Client: The target is a flavodoxin-like domain-containing protein from Burkholderiaceae.

Target sequence: MSAPSRILVVFYSRSETTAEFAGRLAAELDGDYERLQEVDFGRRAGPFGFLRSILDVVRKRPAHLRPMTHALANYDVVLVGTPVWAARASTPVATWLAQHGHEVRATAFFCTMGARGSEDTFAQMQQLAHRAPLATCAISARDMQRDVAVEKVARFVLAIKDALAAREREVVVR

Starting minibinder: SKEDEVYEALEKARSGDRKERRRVKKLAKVLVELAEGDEDEDEFDDFEEEDEEYLLEAFAKAFKSASPEKKRRVIESAR

Modelled complex:
Amino acid sequence: MSAPSRILVVFYSRSETTAEFAGRLAAELDGDYERLQEVDFGRRAGPFGFLRSILDVVRKRPAHLRPMTHALANYDVVLVGTPVWAARASTPVATWLAQHGHEVRATAFFCTMGARGSEDTFAQMQQLAHRAPLATCAISARDMQRDVAVEKVARFVLAIKDALAAREREVVVR
Amino acid sequence: SKEDEVYEALEKARSGDRKERRRVKKLAKVLVELAEGDEDEDEFDDFEEEDEEYLLEAFAKAFKSASPEKKRRVIESAR
């Protein structure tokens, strides 16, 4: 019987919405948790910060990230979480994936959004990571107002566990 | 009022007026520069239409919440 997979939840959150789901996922998966931090922390707050964030995304400006505190080599799966900005991953997450996506063994993606944009966001994230995620989970504002968000998180956790179990069986057979 | 002129420009930009969209993009840049306290040299945008719509919404929210002084300076920069 093999040891359980080591899981890290990496995310960016401007307001706390994404952070709450990241924390729940880390707890449910018994994983570690890391919020991406920018060197110029705090300039994204409020309506002006929102405008800046949209401008950064549409101009494709990279973020300047502070170093990670967790060593990615210690983890079998990294969950990557982002708010959706203009149908794309937040600038910190996009920058992180471009820099580090190839370094991880497996990924899964989650996002928080107003009403839509998750499919384009996950496609971008997959392209930046150069690999398909084990699972994806998109949580809309409407989902958050109802028990639907809880159910989506539970399905995402199950999908990740099932994908890991299937990969383990394939390795053993072959 | 002068502030009403900005909201009128936003309404026209949302309906597809290309001249007003360019005007609002300029105002958005100025508003961000005022909030950050310095001016950055940014490339002119060649935004796709969908990106412009996100920008218009973000500008509307930021301008509505701006102090009267920031609103005045944004309006003056549009001349």

Consultant: Every structure and outcome here is a computed prediction, not a laboratory measurement.

Client: What does the replacement K61I do to the binder?

Consultant: K61, in helix 3, rests against the target's F50. The mutant is predicted to bind far worse, and no reliable binding mode emerges. Lysine may offer F50 a flexible chain while keeping its charge in water, which a branched hydrocarbon cannot do. The starting design remains the template, the best design so far, on which each mutant is built.

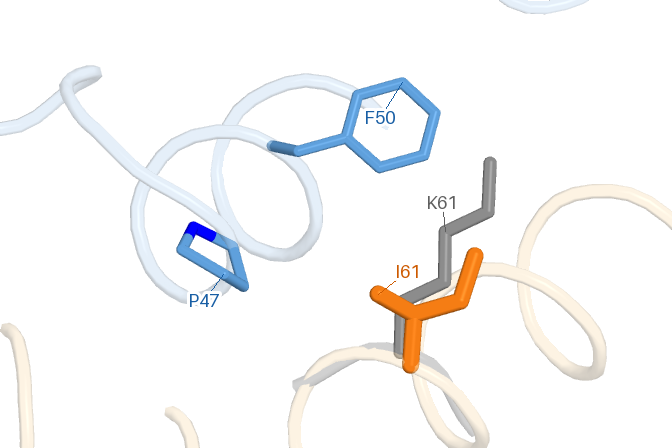
K61I overlaid on the earlier pose near target P47 and F50, with the old side chain gray, the new one orange and target residues blue. Throughout, dashed lines are the polar contacts of just the one model drawn; the text counts only contacts that most of the models share.

Client: What about K2L with D38E?

Consultant: Neither K2 in helix 1 nor D38 in the loop after helix 2 touches the target consistently. Predicted affinity increases, and this mutant becomes the template. The new residues make no lasting contact either, but binder D45 gains a backbone hydrogen bond to target R59, while binder V32, E36 and D42 lose their packing against target L55, R52 and R59, respectively. The effect seems indirect, and neither replacement can be credited alone.

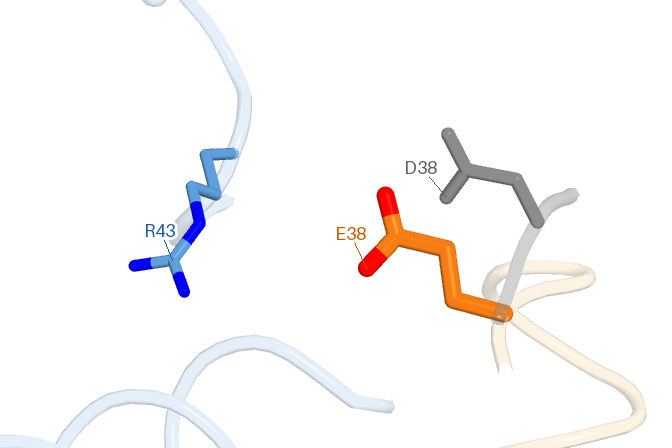
D38E, shown with target R43.

Client: And F47Q together with Y54R?

Consultant: The loop's F47 lies against target V58 and R59, and Y54 in helix 3 meets target A86. The pair underperforms badly in silico and is dropped. The binder has no dependable placement, plausibly because polar side chains replace aromatic packing surfaces, though their effects cannot be separated.

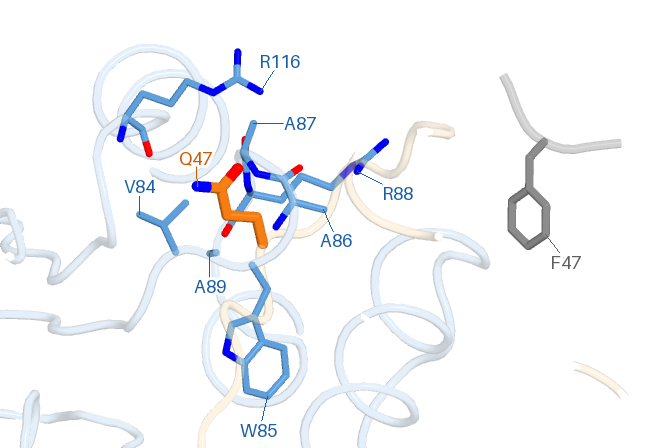
F47Q overlaid on the earlier pose, with target residues including W85, A86, R88 and R116.

Client: How does D42E fare?

Consultant: In the template, loop residue D42 makes a backbone hydrogen bond to target R59. The modelled interaction gets weaker, so aspartate stays. Binder E42 and D40 now form salt bridges with R59, but the backbone bonds from binder E43 and D45 to that arginine disappear. The longer side chain may rearrange the loop at a cost that the new charge pairs do not repay.

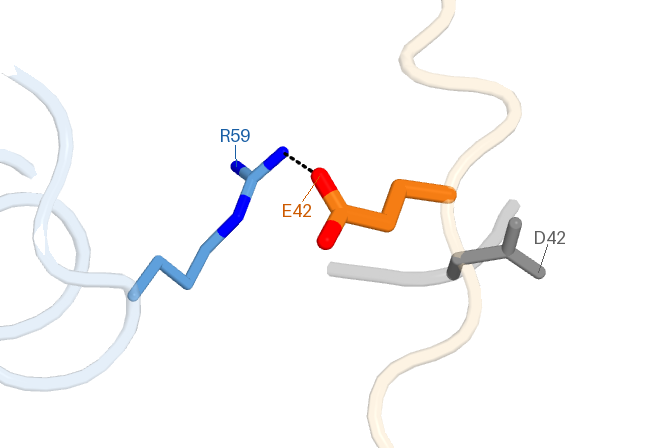
D42E beside target R59.

Client: What happens with K61F?

Consultant: This again replaces the lysine lying on target F50. Predicted affinity decreases sharply, and the template is unchanged. The ring reaches both P47 and F50 on the target, yet binder E43 and D45 lose their backbone bonds to target R59. Extra hydrophobic contact here may come at the expense of the loop's fit.

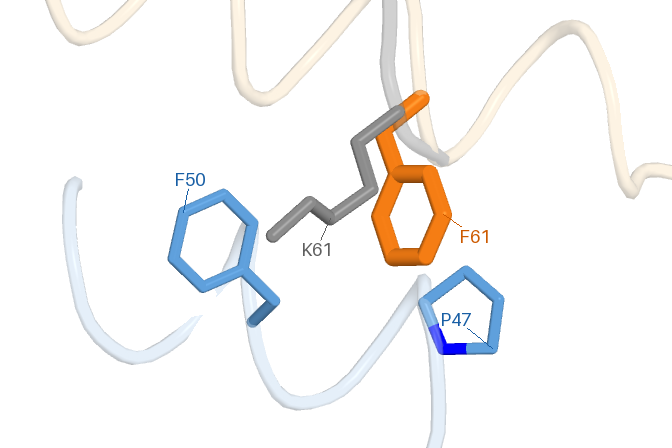
K61F with target P47 and F50.

Client: Suppose F44M is combined with S65Y?

Consultant: F44 in the loop contacts target L55, and S65 in helix 3 sits against target P47. The combination is expected to hurt greatly and is discarded. M44 has no stable partner, Y65 still meets P47, and the binder shifts, losing loop contacts with target R59. Either the lost ring or the added bulk could be responsible.

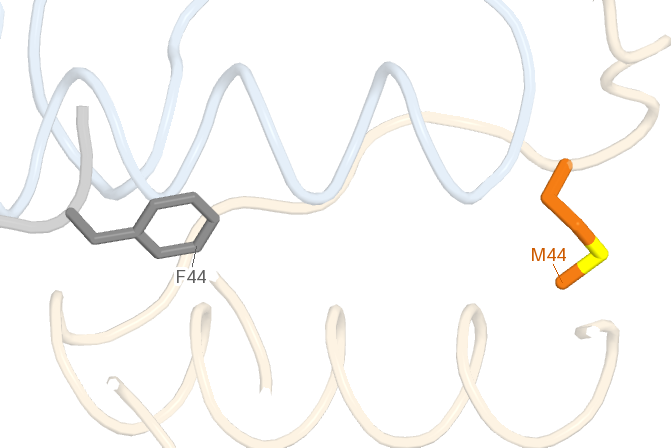
F44M with the old binder overlaid on the new pose, and no target residue near enough to draw.

Client: What does D45P do?

Consultant: The binder's D45 makes a backbone hydrogen bond to target R59. This mutant is predicted to bind much worse, so D45 is retained. P45 makes no consistent contact, and the binder docks differently. Proline restricts the backbone and lacks an amide hydrogen, so it may prevent the loop shape that suits R59.

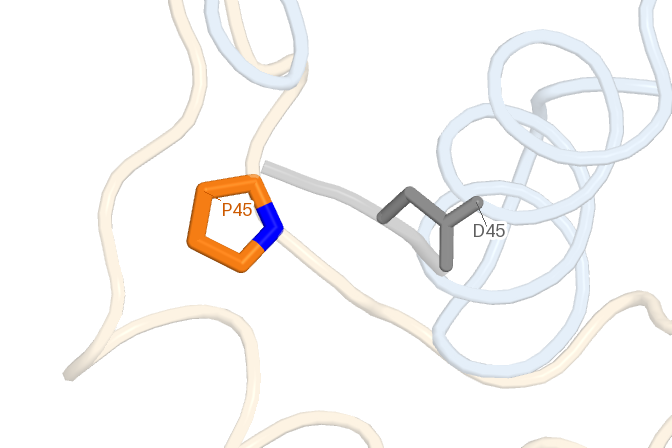
D45P with the old binder superimposed on the new pose, and no target residue within drawing range.

Client: And S65V?

Consultant: Binder S65 sits against target P47. The modelled interaction gets far weaker, with no convincing docked arrangement, and serine stays. Taken with the mutant containing tyrosine, this suggests that the spot suits a small side chain. Valine's branching is also unfavorable in a helix.

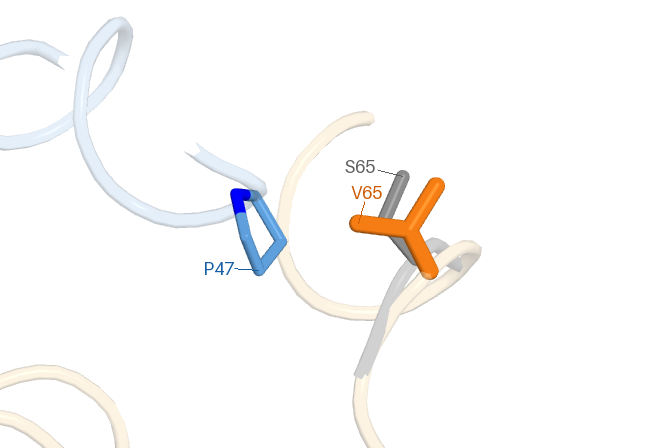
S65V placed on the earlier pose beside target P47.

Client: How about F44L?

Consultant: The binder's F44 leans on target L55. The replacement is expected to hurt substantially and is not kept. L44 contacts target R59 instead, and binder E43 and D45 lose their backbone bonds to it, despite added packing from helix 2. Neither leucine nor methionine preserves the L55 contact, so the ring may help position the loop.

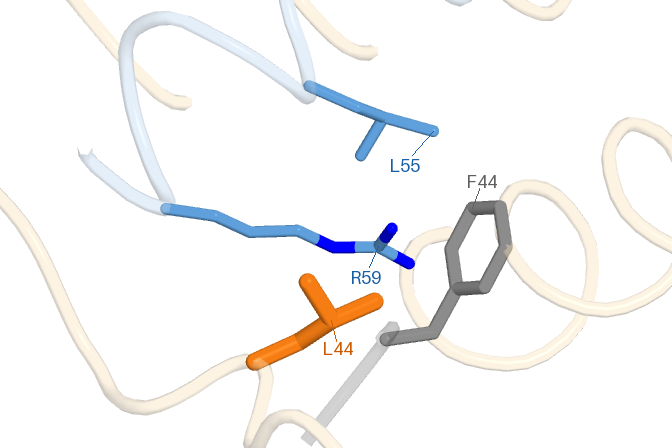
F44L with target L55 and R59.

Client: What comes of D45Y plus F47I?

Consultant: In the binder's loop, D45 bonds to target R59, while F47 covers target V58 and R59. Predicted affinity decreases steeply, leaving the template as it is. Y45 finds no steady partner, I47 keeps only V58, and binder E43 also loses its bond to R59. A looser hold on that arginine is a likely cause, although either replacement could be behind it.

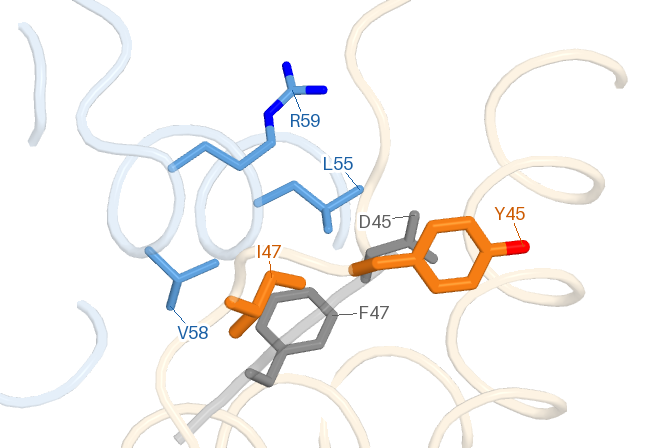
F47I and D45Y with target L55, V58 and R59.

Client: What about V32L?

Consultant: V32, in helix 2, touches target L51. The mutant outperforms the template in silico and takes its place. L32 keeps that contact and also reaches target R52, while binder A66 settles against target F48. Leucine probably fills the space better and is more comfortable in a helix. Binder D45 loses its backbone bond to target R59, so that bond alone appears dispensable.

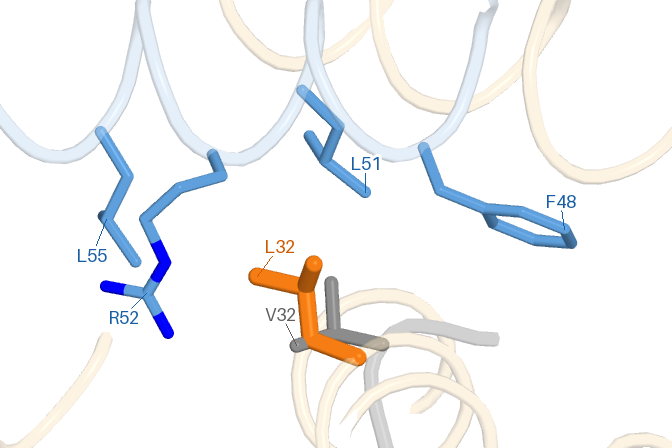
V32L among target F48, L51, R52 and L55.

Client: How does F59H compare?

Consultant: F59, in helix 3, only grazes target L51. The mutant is predicted to bind far worse, has no reliable docking position and is set aside. So slight a contact does not explain the result. Perhaps phenylalanine supports the binder's own core in a way that the more polar histidine cannot.

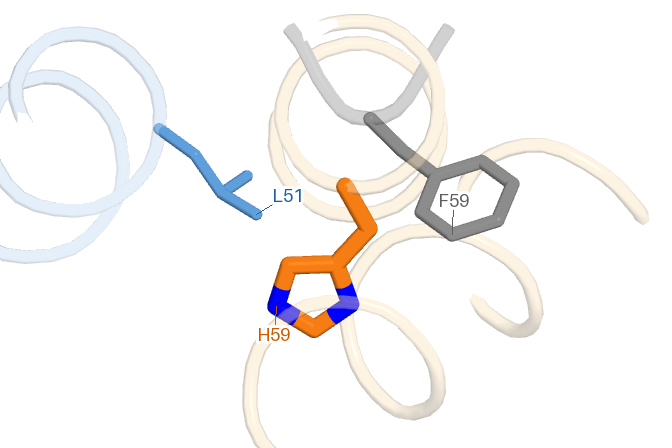
F59H overlaid on the earlier pose near target L51.

Client: And D42Q?

Consultant: In the current template, D42 lies against target R59 and forms a salt bridge with target R61. The modelled interaction gets much weaker, so D42 remains. Neutral Q42 loses the bridge and only brushes R59. Since glutamate also underperforms in silico, both the charge and the short reach of aspartate probably matter.

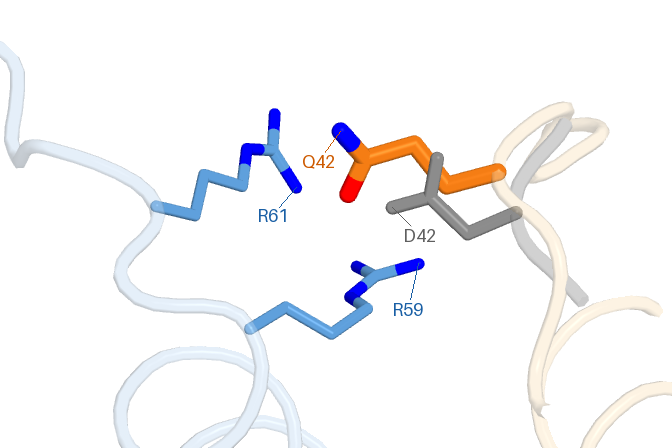
D42Q with target R59 and R61.

Client: What is the effect of D51L?

Consultant: D51, in helix 3, contacts target V58 and pairs with the positive charge of target R88. Predicted affinity decreases greatly, and the mutant is dropped. No trustworthy complex emerges. Leucine could in principle suit V58, but it cannot supply the salt bridge, which may be the more valuable interaction.

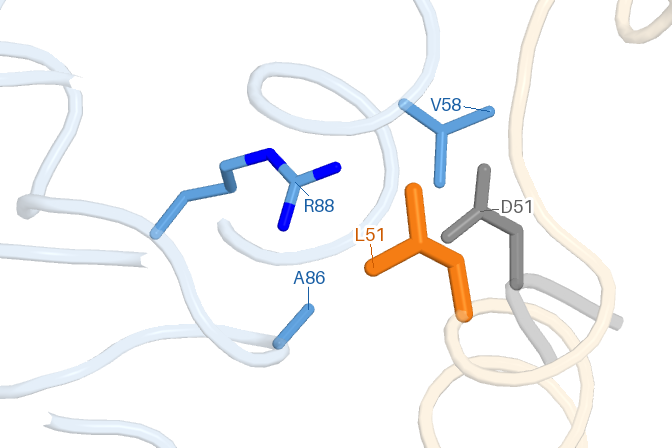
D51L near target V58, A86 and R88.

Client: What about D51G at the same position?

Consultant: It removes the side chain that meets target V58 and R88. This too is expected to hurt severely, with no well-defined placement, so aspartate stays. Glycine may loosen the helix, but what both mutants lack is the negative charge facing R88.

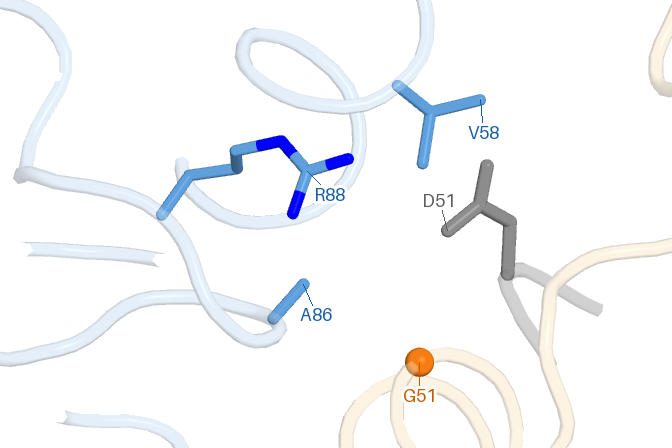
D51G near target V58, A86 and R88.

Client: How does D40P turn out?

Consultant: Loop residue D40 forms a salt bridge with target R52. The mutant is predicted to bind better and becomes the template. P40 only skims R52, but binder D42 takes up the salt bridge and gains contact with target L55, despite approaching the like charge of target D56. Proline at this position may steady a loop shape that places D42 well.

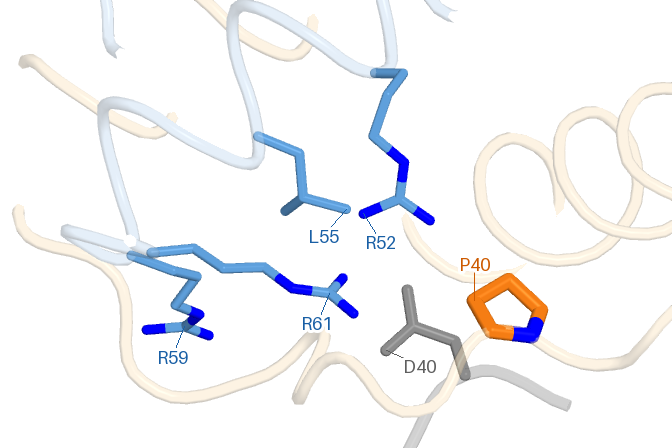
D40P with target R52, L55, R59 and R61.

Client: What happens when E36Y accompanies K61V?

Consultant: E36 in helix 2 forms a salt bridge with target R52, and binder K61 rests on target F50. The pair underperforms heavily in silico and is not carried forward. Y36 hydrogen-bonds to the target backbone at R43 and G49 and lies against R43, F48 and R52, while V61 merely brushes target P47. Binder E38 gains salt bridges, but D42 loses its hold on target R52 and L55. The earlier K61 mutants make valine a suspect, but tyrosine's own effect is unknown.

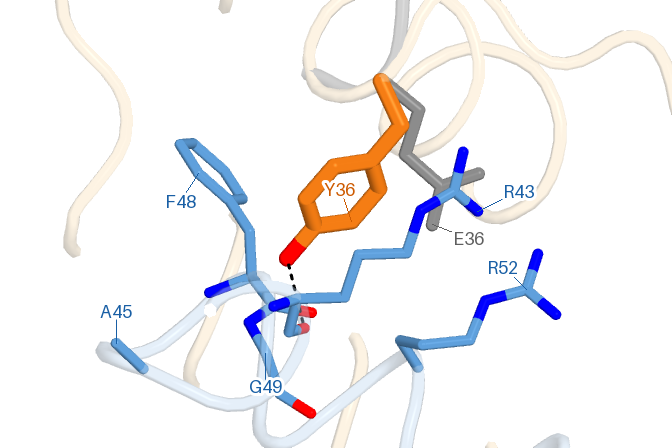
E36Y among target R43, A45, F48, G49 and R52.

Client: And E36D?

Consultant: This shortens the binder's acid that pairs with target R52. The modelled interaction gets far weaker, so glutamate stays. D36 keeps the bridge, but binder D42 loses its own to R52, and binder D45 loses its backbone bond to target R59. The shorter acid may hold R52 where the loop cannot share it.

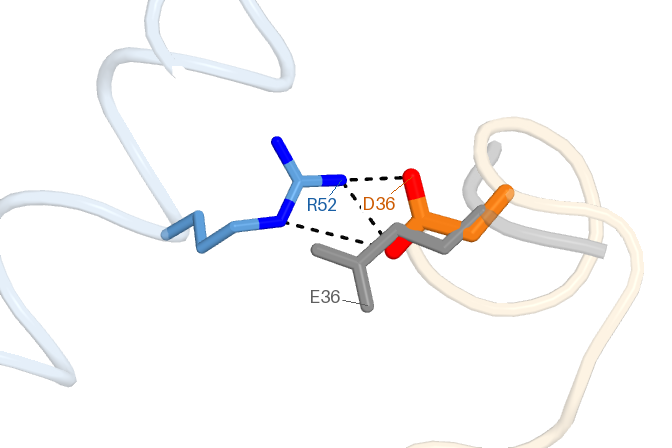
E36D beside target R52.

Client: Which design is best overall?

Consultant: The template carrying K2L, V32L, D38E and D40P. It is predicted to bind far better than the start, with a confidently modelled interface.

Final sequence: SLEDEVYEALEKARSGDRKERRRVKKLAKVLLELAEGEEPEDEFDDFEEEDEEYLLEAFAKAFKSASPEKKRRVIESAR

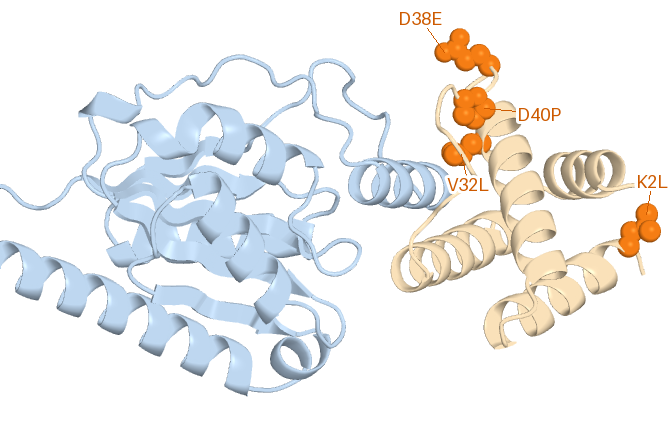
The whole final complex, with the target pale blue, the binder pale orange and side chains that differ from the start as orange spheres.

Client: What does this target want from a binder?

Consultant: The predictions favor hydrophobic cover for the target's helical face from P47 to V58. Binder L31, L32, A35, L55, A58, A62 and A66 supply much of it, though only position 32 is varied here, with leucine preferred over valine. They also favor phenylalanine at binder positions 44 and 59, lysine at 61 and a small serine at 65. The binder's aromatic F47 and Y54 look useful, but that evidence comes only from paired replacements.

Around this patch, the predictions favor acids of particular lengths facing the target's arginines: E36 for R52, D42 for R52 and R61, and D51 for R88. The binder's loop does best with proline at 40, and meets target R59 through backbone bonds from E43 and D45. The predictions argue against resizing or neutralizing the salt-bridging acids, proline at 45, added bulk at 65 and hydrophobic replacements at 61, even when these add local contact.